Client: My target is a mitochondrial import inner membrane translocase subunit from Colletotrichum: MDALTKTEEAQLQQRLQKRQVKEFMNLFGNLVDHCFVSCIDDFTSKSLSSRETGCITRCVQKQMFSQQRLSERFQEHNAQMTAQMQGQ

The starting minibinder has 67 residues: SELERLQKEELQLAIKEWAEFIGLTKAAIKEGPPAWKKVEDKFLESTLKLFALKQKVDAAAEEEANN

Predicted complex (target, then binder):
């Protein structure tokens, strides 16, 4: 049939990867901005205090855990919908 | 399991990279605009590292879902 050339396939894969990286950069930027605003309140020092570092650690853990839980809830919901459709 | 190992690595890398990035951003605010190139370079570097690890995590999650 209409197989892509090696050049066309490489161009498509590069476009897909660039879009995925851009989307991840936006997500990452939003998460980091959130933790910066939540945890940094001393602008007289260039370095992170132990208190600020602990806050960032907890903020990152919370954000990563929440993202994982949301993904699991979507998978549970989809499985429930599929079973419901097949059971009736 | 491999998925649990990769998820732990992802969290540890994210904490490290985000803390380093936030520290550079705080320093750049105090130092002024010339330091922002370091912040921009770190953001790109950290994002690409985390993206690569996220792809491994997603692949491992799909493999476990198929088994």
């Amino acid at each position: 049939m209409d197989a892509l050339t090696k050049t066309e396939e490489a161009q498509l894969q590069q476009r897909l990867q660039k879009r995925q990286v851009k989307e991840f950069m936006n997500l990452f930027g939003n998460l980091v901005d959130h933790c910066f605003v939540s945890c940094i309140d001393d602008f007289t020092s260039k370095s992170l205090s132990s208190r600020e570092t602990g806050c960032i650690t907890r903020c990152v853990q919370k954000q990563m855990f929440s993202q994982q839980r949301l993904s699991e809830r979507f998978q549970e919901h989809n499985a429930q919908m599929t079973a419901q459709m097949q059971g009736q | 399991s491999e998925l649990e190992r990769l998820q732990k690595e992802e969290l540890q890398l994210a904490i490290k990279e985000w803390a380093e990035f936030i520290g550079l951003t705080k320093a750049a605010i105090k130092e002024g605009p010339p330091a922002w190139k370091k912040v921009e370079d770190k953001f790109l570097e950290s994002t690409l590292k985390l993206f690569a690890l996220k792809q491994k995590v997603d692949a491992a999650a799909e493999e476990e879902a198929n088994n």

What does the site look like?

Consultant: The binder's first helix lies along target V32, F36, I56, V60 and M64 and reaches a loop spanning I40 to L48. Its second helix covers target F24, M25 and F28. All structures and binding effects here are computed, not measured. Each candidate is compared with the template, the best design so far.

Client: What does L48F do?

Consultant: Binder L48, on the second helix, only grazes target V21. The mutation is expected to reduce affinity. No reliable pose emerges, and so slight a contact leaves the loss unexplained.

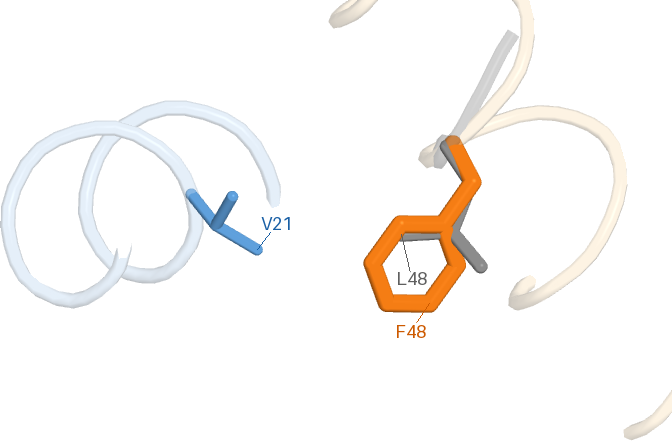
L48F beside target V21, with the old side chain gray, the new one orange and target residues blue. Each close-up shows one of several predicted models, with close polar atoms joined by dashes; the text counts only contacts that most of the models share.

Client: And F51S, a turn further along?

Consultant: F51 rests against target Q20, V21 and F24. The modelled interaction gets much weaker. The candidate's placement is uncertain, but serine is probably too small and polar to cover that patch.

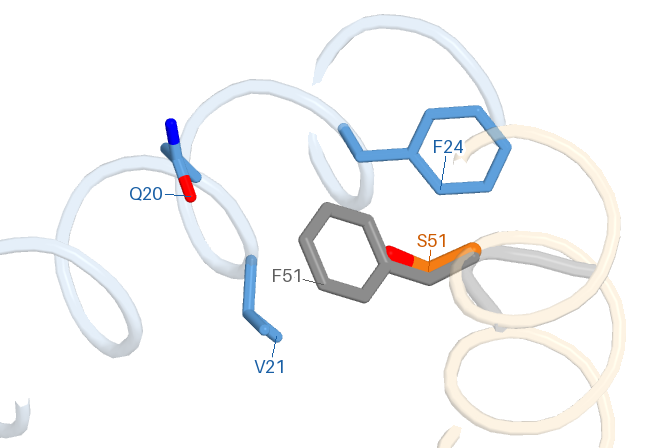
F51S laid onto the template's pose, with target Q20, V21 and F24.

Client: What about G23L/T47A?

Consultant: G23, on the first helix, brushes target K46 and L48, while T47, on the second, meets target F24, M25 and F28. The pair is predicted to diminish binding. There is no dependable pose, and neither mutation can be blamed alone.

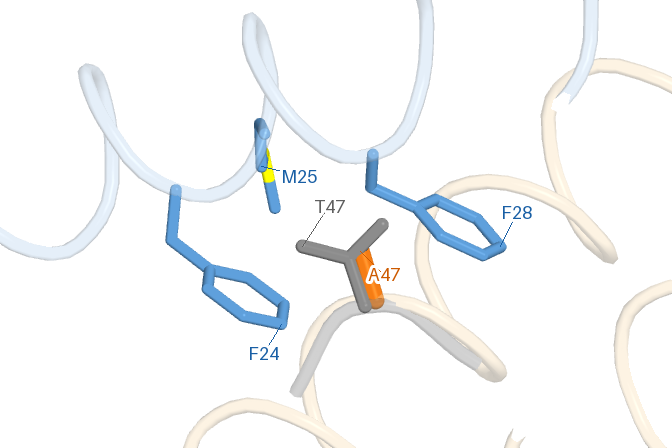
T47A with target F24, M25 and F28.

Client: How does L11H/I15V fare?

Consultant: On the first helix, L11 touches target Q61 and M64, and I15 touches T57 and V60. This is a predicted loss, with the geometry unresolved. Together the mutations may thin the hydrophobic contact.

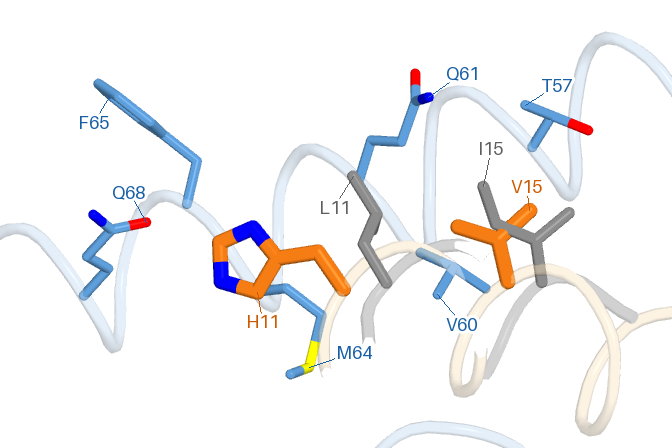
L11H/I15V with target T57, V60, Q61 and M64.

Client: And L11Y by itself?

Consultant: It replaces the same leucine against target Q61 and M64, and is expected to reduce affinity. Without a trustworthy pose, I can only suggest that a rigid, polar-tipped ring fits less well than leucine.

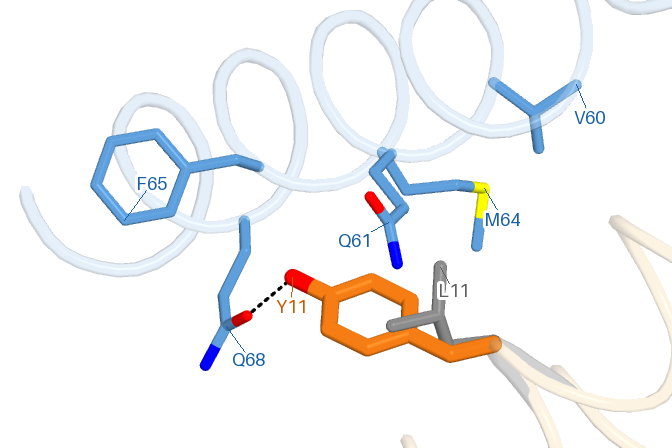
L11Y near target Q61, M64 and F65.

Client: What happens with L11G?

Consultant: That removes the side chain facing target Q61 and M64. The predicted loss is large, and no clear pose forms. Glycine probably sacrifices both packing and helix stability.

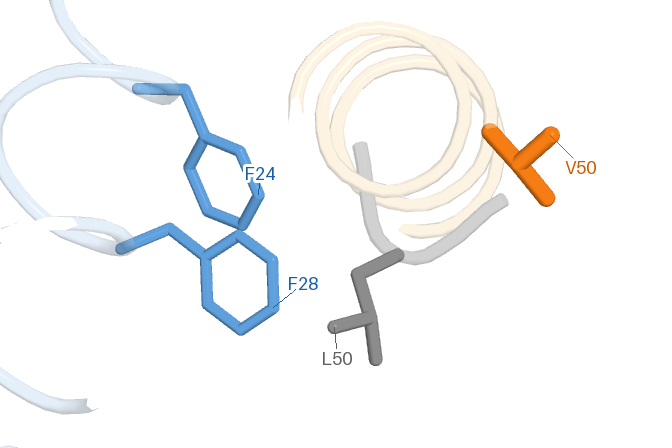
L50V laid onto the template's pose, with target F24 and F28.

Client: To keep those positions apart, how does the second-helix mutation L50V compare with the template?

Consultant: L50 lies against target F24 and F28. Valine is predicted to diminish binding sharply. The arrangement is uncertain, but the shorter side chain may fail to reach those rings.

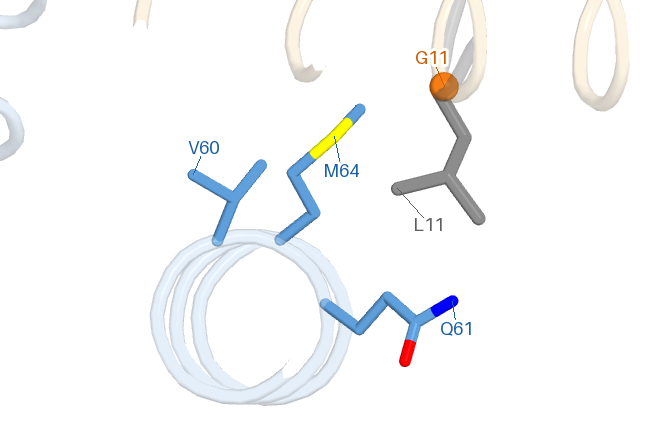
L11G with target V60, Q61 and M64.

Client: What about F21V?

Consultant: F21, on the first helix, contacts target V32. The mutation is expected to enhance affinity, so it enters the template. V21 hardly reaches V32, while binder W18 gains target Q63 and binder K30 stops packing against target T44. Removing the ring may let the helix settle differently, though the contacts give no clear explanation.

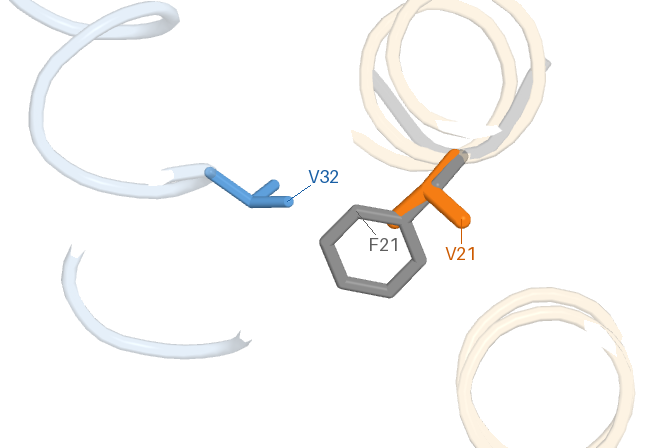
F21V beside target V32.

Client: And I22F next door?

Consultant: I22 nestles among target V32, C35, F36, I40 and I56. The modelled interaction gets far weaker. F22 loses I40, and binder W18, F43 and S46 lose target Q63, M25 and F28, respectively. The ring probably overfills the pocket and shifts both helices.

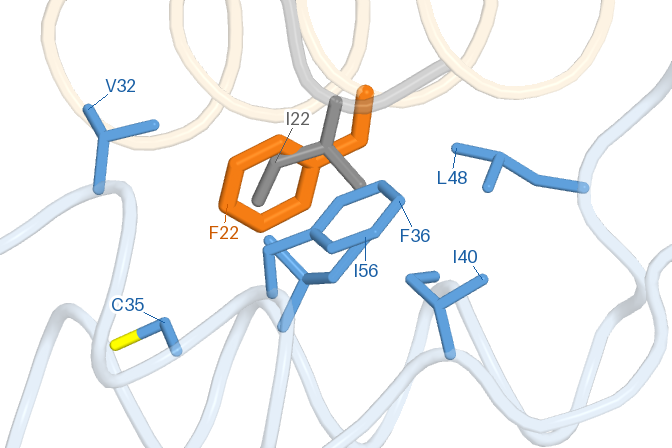
I22F among target V32, C35, F36, I40 and I56.

Client: What does T25R do?

Consultant: T25, on the first helix, sits against target F36. Arginine brings a large predicted loss. No convincing pose results, but a long, charged side chain plausibly suits this close hydrophobic contact poorly.

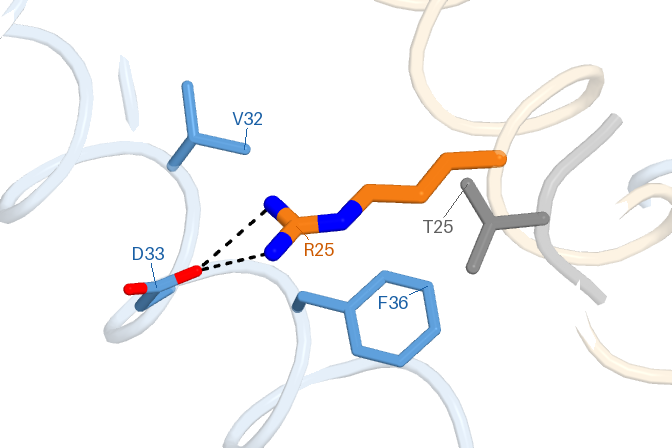
T25R with target V32, D33 and F36.

Client: How about K30I?

Consultant: K30, near the first helix's end, touches target K46 in the loop. Isoleucine is predicted to boost binding and joins F21V in the template. I30 contacts target F43, S45 and K46. It likely covers the loop better, while removing a positive charge beside the target's lysine.

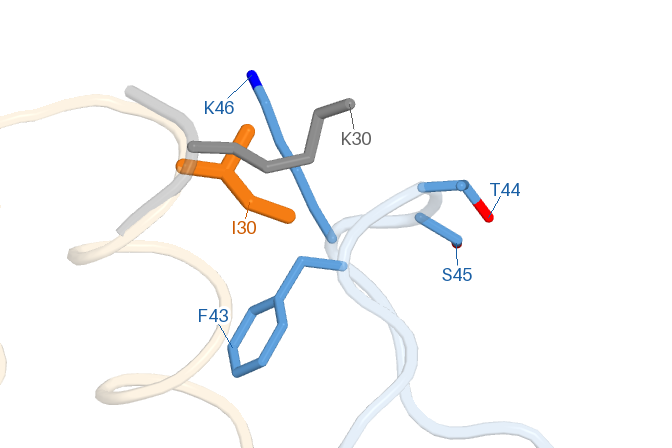
K30I with target F43, T44, S45 and K46.

Client: What does I22F do on this template?

Consultant: I22 still contacts target V32, C35, F36, I40 and I56. Phenylalanine is again expected to reduce affinity greatly. It loses I40, binder W18 loses target Q63, and binder Q55 loses a hydrogen bond to target Q17. The repetition suggests that the pocket's shape disfavors the ring.

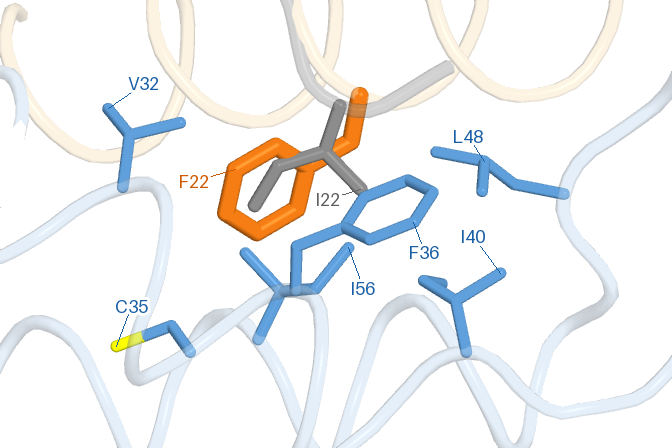
I22F with target V32, C35, F36, I40 and I56.

Client: And A19F?

Consultant: A19, on the first helix, only skims target L48 and I56. The modelled interaction gets weaker. F19 reaches target L48, T53 and I56, and binder K26 gains F36, but binder I15 loses target T57 and I22 loses C35. The added bulk seems to displace existing packing.

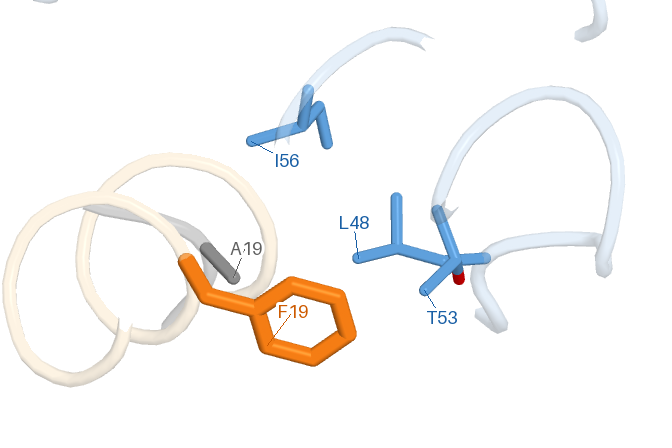
A19F beside target L48, T53 and I56.

Client: What about W18V/T47A?

Consultant: W18, on the first helix, spans target F28, L31, V32, C35, V60 and Q63, and T47 meets F24, M25 and F28. The pair gives a predicted gain, and both enter the template. V18 keeps L31, V32 and V60, and A47 keeps M25 and F28. Binder V21 now packs against target F28 and V32, and binder L44 against M25, although I22 loses V32. Smaller side chains may let their neighbors approach. Neither mutation earns the credit alone, and T47A also featured in a predicted loss alongside G23L.

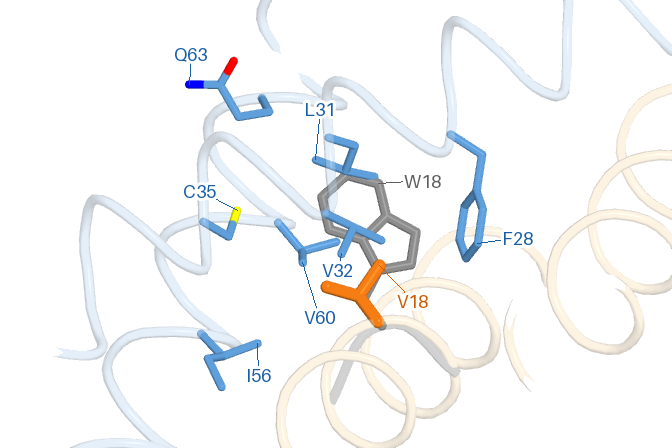
W18V among target F28, L31, V32, C35, V60 and Q63.

Client: How does I22V fare?

Consultant: I22 now touches target C35, F36, I40 and I56. Predicted binding is about the same, so the template stays. V22 gives up C35 but keeps the rest, suggesting that a smaller branched side chain suffices.

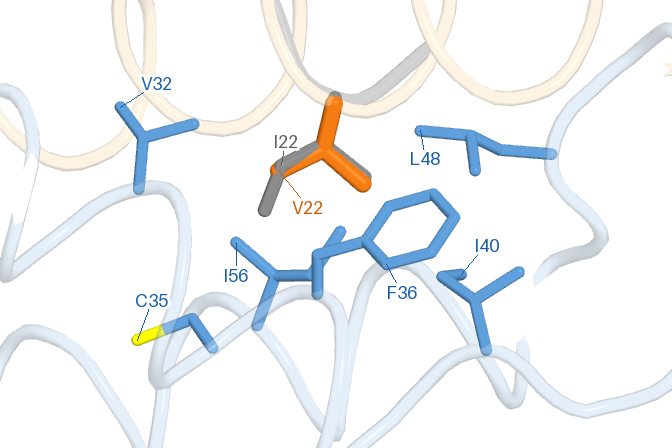
I22V with target C35, F36, I40 and I56.

Client: And I29T/F51Y?

Consultant: I29, on the first helix, touches target F36 and F43, while F51 covers Q20, V21 and F24. Expected affinity is essentially unchanged, and neither is carried forward. T29 keeps only F43, and Y51 keeps the phenylalanine's partners. The retained ring probably preserves packing, though the mutations could offset each other.

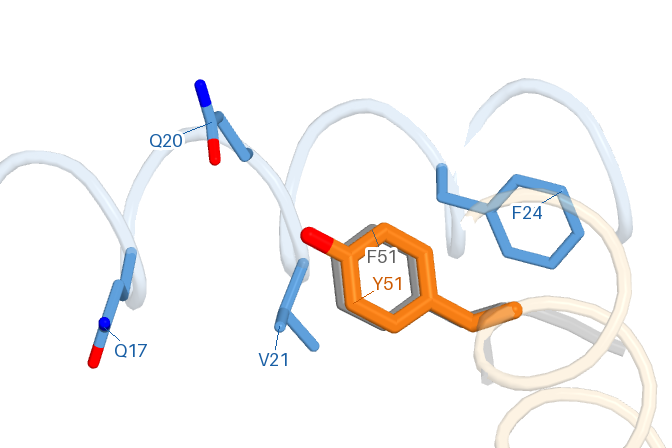
F51Y with target Q17, Q20, V21 and F24.

Client: What does K54R do?

Consultant: K54, on the second helix, leans on target F24. The modelled interaction holds roughly steady, leaving the template as it is. R54 also meets F24, presumably because either long side chain can lie against the ring.

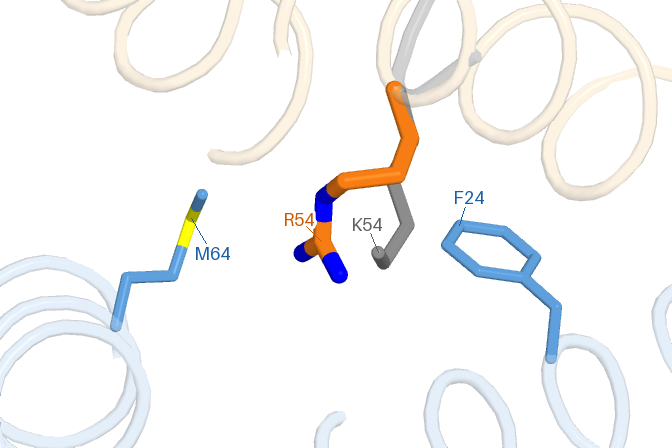
K54R with target F24 and M64.

Client: Which design ranks highest overall?

Consultant: W18V/F21V/K30I/T47A, a large predicted gain over the start, with a confidently modelled interface: SELERLQKEELQLAIKEVAEVIGLTKAAIIEGPPAWKKVEDKFLESALKLFALKQKVDAAAEEEANN

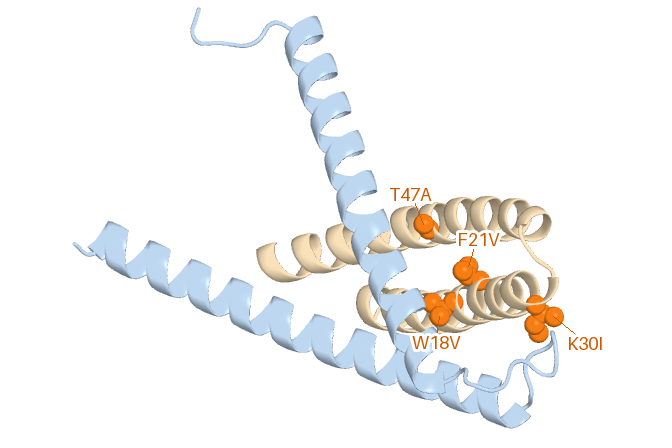
The final complex, with the target pale blue, the binder pale orange and the mutated side chains as orange spheres.

Client: So what does this target want from a binder?

Consultant: The predictions favor compact hydrophobic side chains along the first helix: L11 and I15 against the target stretch from T57 to M64, V18 and V21 around target V32, and isoleucine or valine at 22 beside target F36, I40 and I56. At the target loop they favor hydrophobic I30. Nearby, binder K26 hydrogen-bonds to the loop backbone and forms a salt bridge with target E52, while binder E31 pairs with target K46, though neither is varied here.

On the second helix, they favor L50 and an aromatic residue at 51 around target F24, with binder F43, L44 and A47 covering the patch around target M25 and F28. Lysine or arginine serves at 54.

They disfavor phenylalanine at binder positions 19, 22 and 48, arginine at 25, tyrosine or glycine at 11, and shrinking 50 or 51. Fit appears to matter more than side-chain size.